# Editing a minibinder against a bacterial STAS domain

The binder covered a mostly helical surface of a bacterial STAS domain-containing protein. Acidic side chains lined one edge, serines and isoleucines filled the middle, and a methionine and a phenylalanine lay near basic residues on the other side.

Target sequence: MGHFQVDIQFADDVAIFKTSGYINDLGGEKIEKQCEDVLREGYRKVIINLSDSPIINSIGISILIGIVDRINKAEGNVFFTNVTNSNSRVFDFMGLSKYAPIFRTVEDAVRHVSGQA

Starting binder, 78 residues: NEEENEEENSEEPEEELKEIIELLKEQGKKRKRLKEMLAKNEGLSEEERRRLERQVKHLTRFMKFAWKAFLEELEKMQ

The two are predicted to dock like this:
Amino acid sequence: MGHFQVDIQFADDVAIFKTSGYINDLGGEKIEKQCEDVLREGYRKVIINLSDSPIINSIGISILIGIVDRINKAEGNVFFTNVTNSNSRVFDFMGLSKYAPIFRTVEDAVRHVSGQA
Amino acid sequence: NEEENEEENSEEPEEELKEIIELLKEQGKKRKRLKEMLAKNEGLSEEERRRLERQVKHLTRFMKFAWKAFLEELEKMQ
Repeated sequence: MGHFQVDIQFADDVAIFKTSGYINDLGGEKIEKQCEDVLREGYRKVIINLSDSPIINSIGISILIGIVDRINKAEGNVFFTNVTNSNSRVFDFMGLSKYAPIFRTVEDAVRHVSGQA
Repeated sequence: NEEENEEENSEEPEEELKEIIELLKEQGKKRKRLKEMLAKNEGLSEEERRRLERQVKHLTRFMKFAWKAFLEELEKMQ
């Protein structure tokens, strides 16, 4: 319980989450709560850095799908960064990467968001 | 040439289909087990019960997306 963390940074209108730990039902729900909070504060662009969360179970994937759906319905965008090859294959297979593109680094994701006029 | 390589790569889609089926079986067993625990309702606190209900909901969603991916890959092989 005390090992999963979500650190939040902001760059202009982008909320940047860095998760640390196992993304299961508990970890996924903490990400979901933080997403709810930043949406309430008016943010619509969310980057999720998974560099310290290499293990994600099926329930965690389901929660991430729900997060992306929620933000897209609010006319926002989600981007993932630092995704392991294994998780990237699962994201691609589940169709998640179509709605939440994957970038190698946070810097790449920020550059992408800033280049979209 | 490239078309023949694409046909050889169709075996990769069949291997992917098998992986999807195994994933669906594994998650289905987990979901069934959680539903049985909820139906027995023995020794579960309200918090534990709500957590299990949320887990079942998320497994159902996961399996729904995996089935969609399975059907899309199967259609490509038709």

Every structure and every effect on binding described here was predicted by computation, not measured.

The starting design, the first lead, used mainly helix 3, with one contact from helix 2. Below, residues belong to the binder unless marked as the target's.

## 1. L23A/Q55A

L23 in helix 2 had no steady target contact, while Q55 in helix 3 hydrogen-bonded to target D25 and lay against target I59. The double alanine variant ranked worse. It could not be placed reliably on the target, perhaps through loss of the hydrogen bond or of leucine packing within the binder.

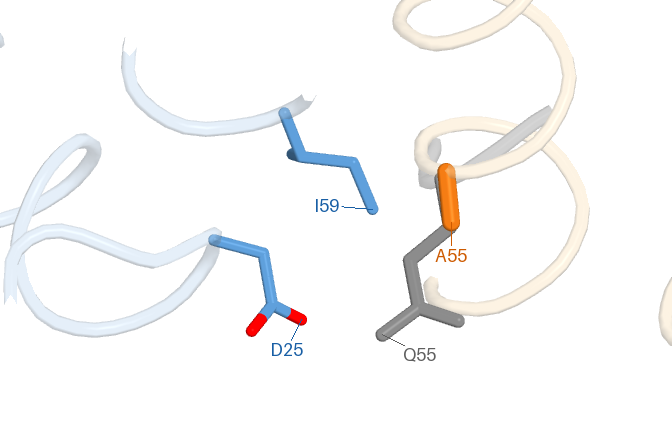
Q55A beside target D25 and I59, with the old side chain gray, the new one orange and target residues blue. Dashes in these pictures mark polar contacts in a single prediction; a bond that most other predictions lack is treated as absent in the text.

## 2. R51V/F62E

In helix 3, R51 formed a salt bridge with target D25 and touched target L26, and F62 nestled against target S58, I61 and M94. Replacing both left the ranking about level, and the edits were dropped. Neither new residue held a contact, but the binder sat differently, which may have masked the losses.

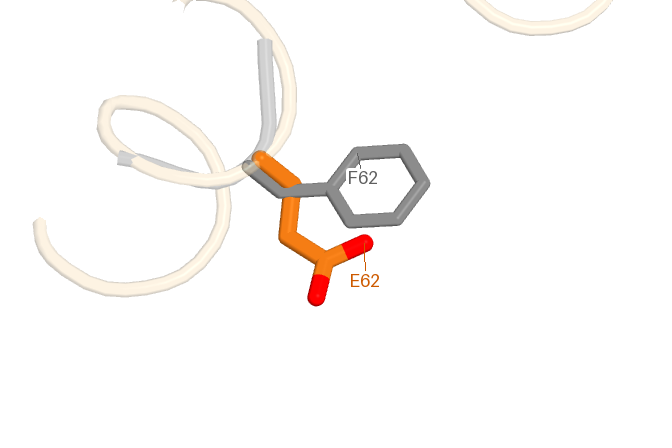
F62E, with the old binder laid onto the new pose and no target residue close enough to draw.

## 3. R54N/A69R

R54 paired with target E29, and A69, farther along helix 3, grazed target F93. The predicted effect was negative. The binder took another pose, with neither replacement engaged. A lost salt bridge or the bulk of arginine could have been responsible.

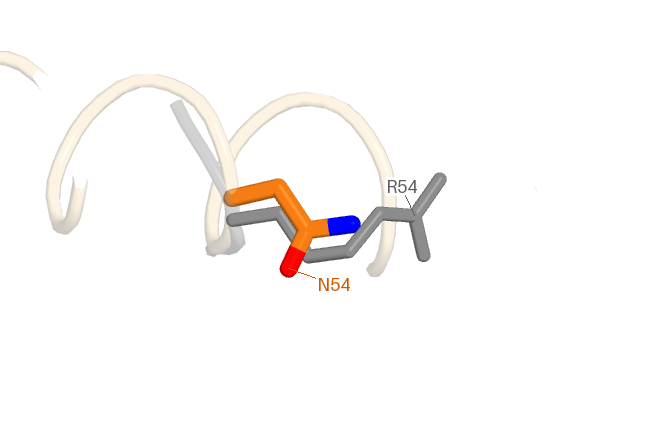
R54N, with the old binder overlaid on the new pose.

## 4. Q27E/H58Y

Q27 in helix 2 hydrogen-bonded to target S58. H58 in helix 3 touched target I59 and I63 and hydrogen-bonded to target S62. This variant was predicted to boost binding greatly and became the current lead.

E27 kept the bond to target S58. Y58 retained both isoleucine contacts and the backbone bond to target S62, and reached target D25 and E29, hydrogen-bonding to the latter. R61 gained a hydrogen bond to target S62. Tyrosine plausibly suited this boundary between nonpolar and acidic surface, and glutamate may have accepted the serine's hydrogen bond more strongly, but their contributions were not separated.

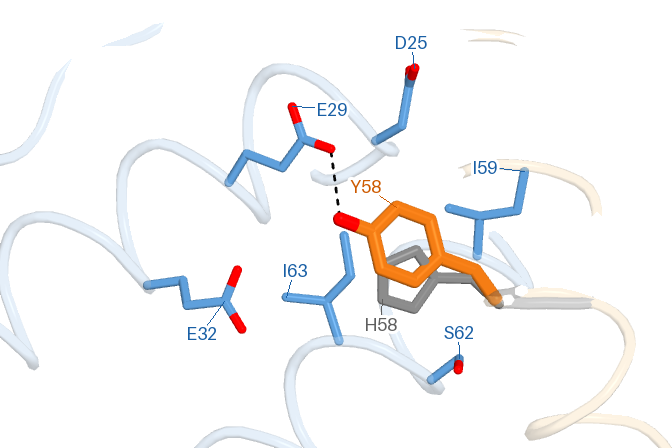
H58Y among target D25, E29, E32, I59, S62 and I63.

## 5. E12Y/K30E

Neither E12, in a loop, nor K30, in helix 2, touched the target steadily. The variant ranked alongside the current lead. The new side chains also stayed off the target, probably explaining why their changed charges mattered little.

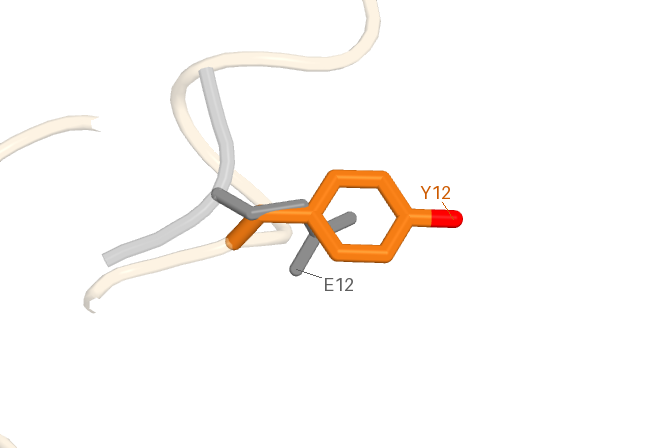
E12Y, with no target residue near enough to show.

## 6. E12Y/E19F

The same loop edit was paired with one at E19, a helix 2 residue without a lasting contact. Predicted binding was essentially unchanged. F19 settled against target R89 and F93, and F65 picked up target M94, but these added contacts brought no evident gain.

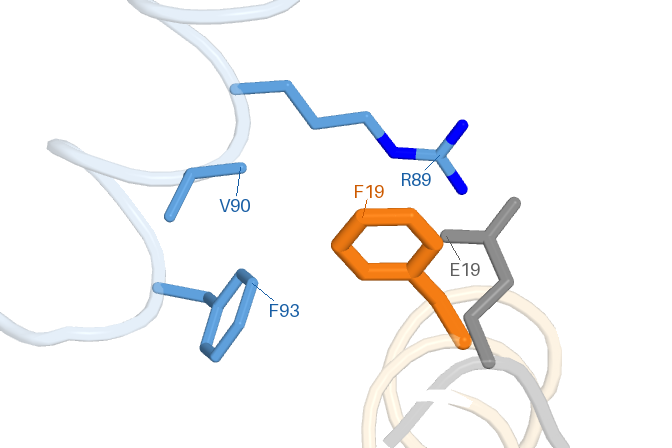
E19F beside target R89, V90 and F93.

## 7. E16K/F62L

E16 in helix 2 brushed target F93, while F62 rested on target S58, I61 and M94. The variant ranked far lower. The binder adopted a different pose in which neither new residue made steady contact. Leucine may have been a poor substitute for the broad ring, although the charge reversal came with it.

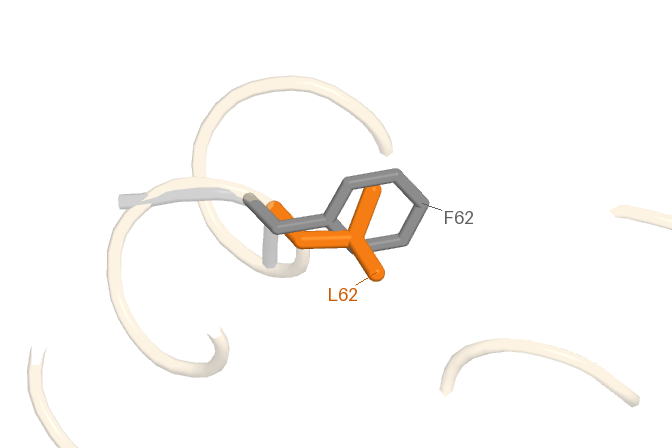
F62L, with the old binder superimposed on the new pose.

## 8. Q55A/F62W

These edits removed the glutamine bonded to target D25 and enlarged the ring facing target I61 and M94. They were predicted to diminish binding sharply. No dependable pose emerged. Tryptophan may have crowded the site, but Q55A had also been present when variant 1 lost its pose.

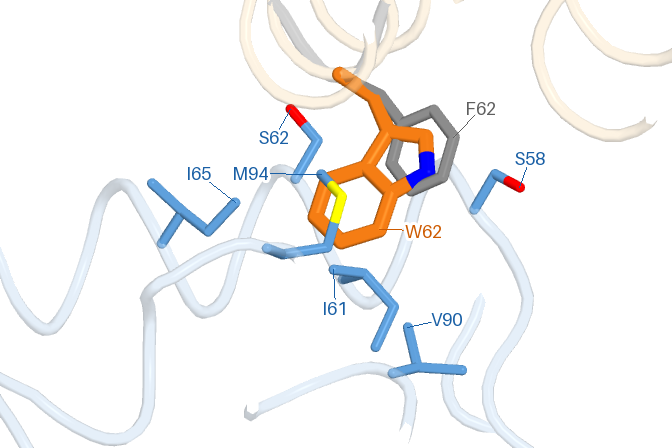
F62W laid onto the earlier pose, among target S58, I61, S62, I65, V90 and M94.

## 9. F62K/A66P

F62 and A66, one helical turn apart, both touched target M94. The predicted effect was strongly negative, and the binder's placement became uncertain. Lysine would bring charge to a largely nonpolar patch, and proline tends to disrupt helices, so either could have done the damage.

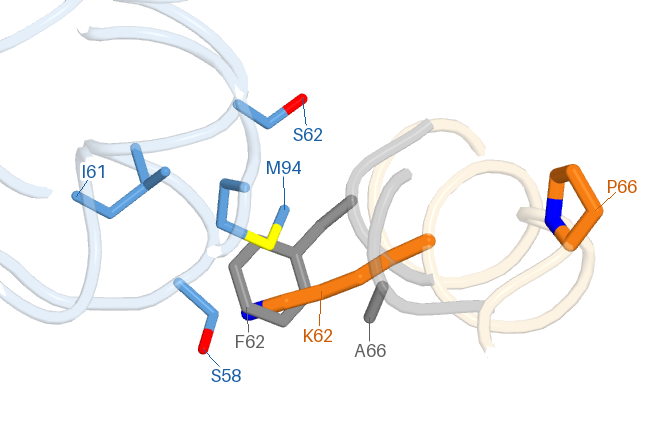
F62K/A66P laid onto the earlier pose, near target S58, I61, S62 and M94.

## 10. R61T/F62S

R61 made two hydrogen bonds to target S62, next to where F62 met target I61 and M94. This pair ranked much worse. Both shorter residues lost contact and the pose shifted, separating E27 from target S58 and Y58 from target D25. The middle of helix 3 seemed to hold other contacts in register.

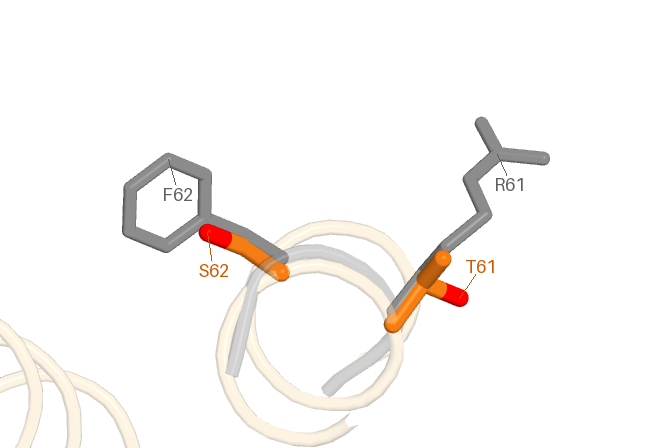
R61T/F62S, with the old binder laid onto the new pose.

## 11. E19Y/A66G

E19 lacked a steady partner, and the methyl group of A66 lay against target M94. The ranking hardly moved. Y19 only skimmed target R89 and V90, as G66 did target F93 and M94. A new salt bridge from E16 to target R89 may have offset the loss of E27's hydrogen bond to target S58.

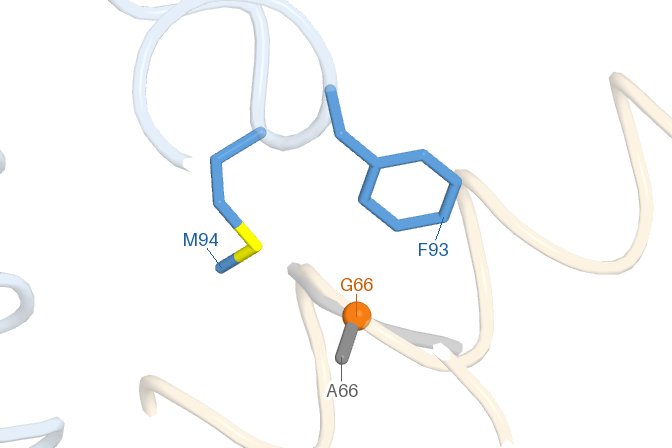
A66G beside target F93 and M94.

## 12. E27L/E72S

E27 hydrogen-bonded to target S58, whereas E72 in helix 3 only just reached target K98. The variant ranked far below the current lead. L27 still touched the serine but could not bond to it, and S72 made no steady contact. A nonpolar group against the hydroxyl may have cost more than the missing bond, whose loss variant 11 had tolerated. E72S may also have contributed.

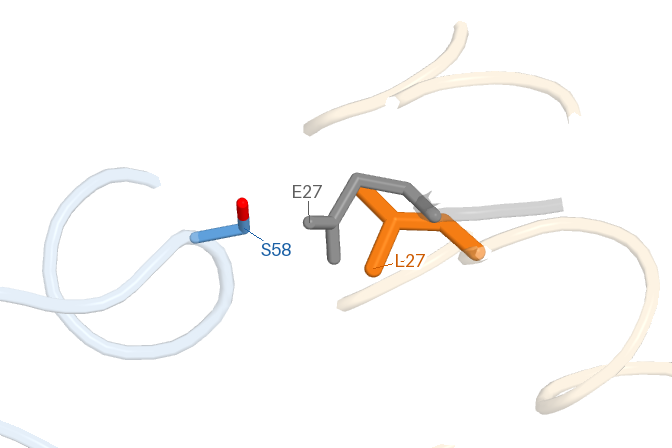
E27L next to target S58.

## 13. E11Q/A69I

Loop residue E11 had no stable contact, and in the current lead A69 sat against target F93. Predicted binding diminished greatly. I69 met target M94 instead, E19 reached target F93, and F62 touched target S62. K76 also came close to target K98, so the branched isoleucine may have forced a less favorable fit that brought like charges together.

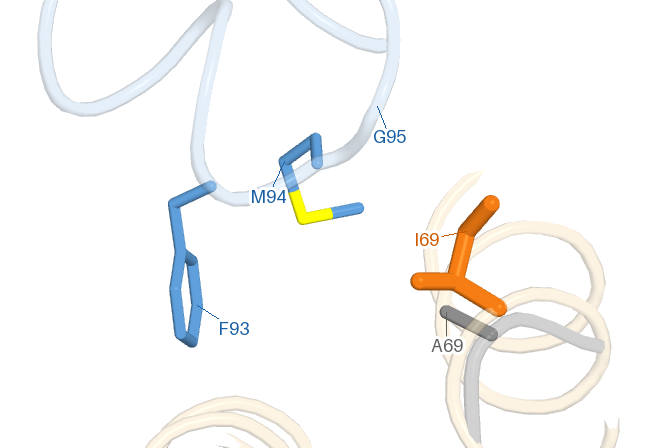
A69I near target F93, M94 and G95, with the old binder overlaid on the new pose.

## 14. F62L/F65V

F62 covered target S58, I61 and M94, and its helix 3 neighbor F65 touched target I65. Exchanging both rings for smaller aliphatic groups had a large negative predicted effect. The pose changed, and neither replacement held a contact. As in variant 7, hydrophobicity alone appeared insufficient.

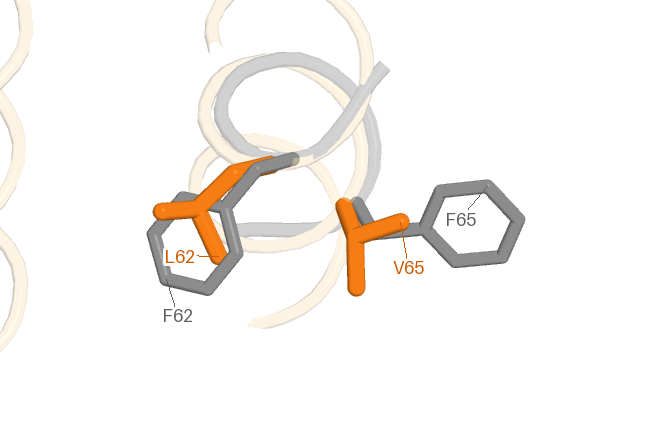
F62L/F65V, with the old binder superimposed on the new pose.

## 15. E16K/E19F

E16 made only glancing contact with target F93, and E19 had no steady partner. The variant ranked higher and became the current lead.

K16 and F19 both lay against target F93, with F19 also touching target V90. E15 formed a salt bridge with target R89, and L23 and F65 reached target M94. Meanwhile, I20 and A69 left target F93, and A66 left target M94. Since E19F had made no difference alongside E12Y, the gain probably needed K16, whose long aliphatic stem may have helped the new ring enclose target F93.

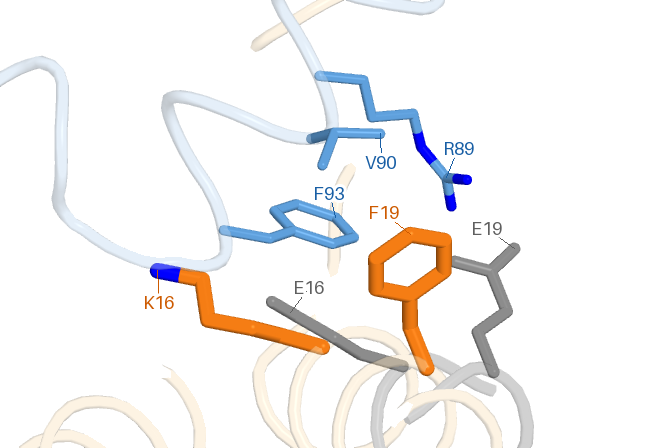
E16K/E19F with target R89, V90 and F93.

## 16. E27S/R54Y

E27 bonded to target S58, and R54 formed a salt bridge with target E29. Editing both was predicted to diminish binding severely. The binder sat differently, with neither new residue engaged. Serine was perhaps too short to reach, and tyrosine lacked the charge to pair with glutamate.

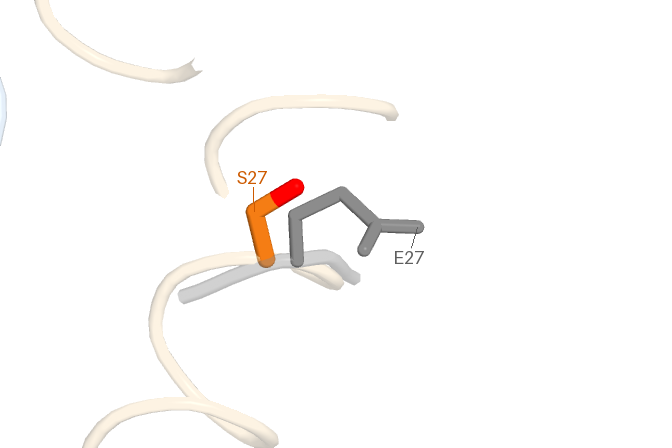
E27S, with the old binder laid onto the new pose.

## 17. E12Y/A69Q

E12 remained off the target, while A69 now touched target M94. The predicted effect was neutral, so the current lead stayed. Y12 made no steady contact. Q69 lay against target M94 and G95 and hydrogen-bonded to target K98, suggesting that this edge could accommodate a flexible, neutral side chain without rewarding it.

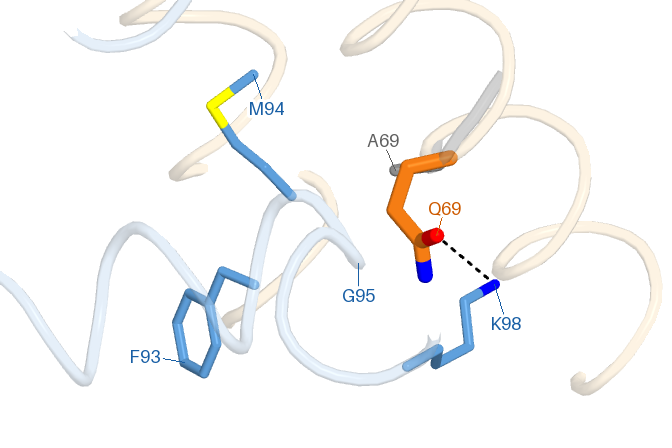
A69Q among target F93, M94, G95 and K98.

## The best design and what the target favored

Variant 15, carrying E16K/E19F/Q27E/H58Y, was the best design and ranked far better than the start.

Final sequence: NEEENEEENSEEPEEKLKFIIELLKEEGKKRKRLKEMLAKNEGLSEEERRRLERQVKYLTRFMKFAWKAFLEELEKMQ

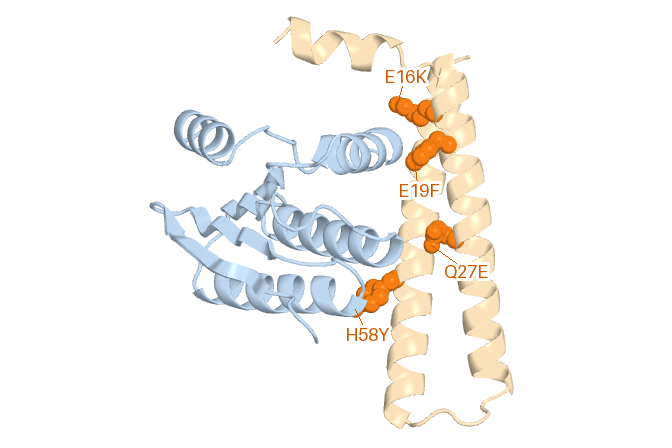
The final complex, with the target pale blue, the binder pale orange and side chains that differ from the start as orange spheres.

The predictions favored an aromatic center on helix 3: Y58 spanning the target's isoleucines and acidic edge, F62 against target I61 and M94, and F65 across target I65, M94, L96 and Y99. On helix 2, they favored K16 together with F19 around target F93.

Long polar side chains framed that center. R51, R54 and Q55 met target D25 and E29, while E27 and R61 bonded to target S58 and S62, respectively. On the basic side, E15 paired with target R89 and E72 with target K98, and K68 hydrogen-bonded to target Y99.

With the caveat that edits came in pairs, the predictions argued against removing the polar groups at 27, 54, 55 and 61, or placing proline at 66 or isoleucine or arginine at 69. Above all, they favored keeping F62: every variant that replaced it altered or lost the pose, and all but R51V/F62E ranked far worse.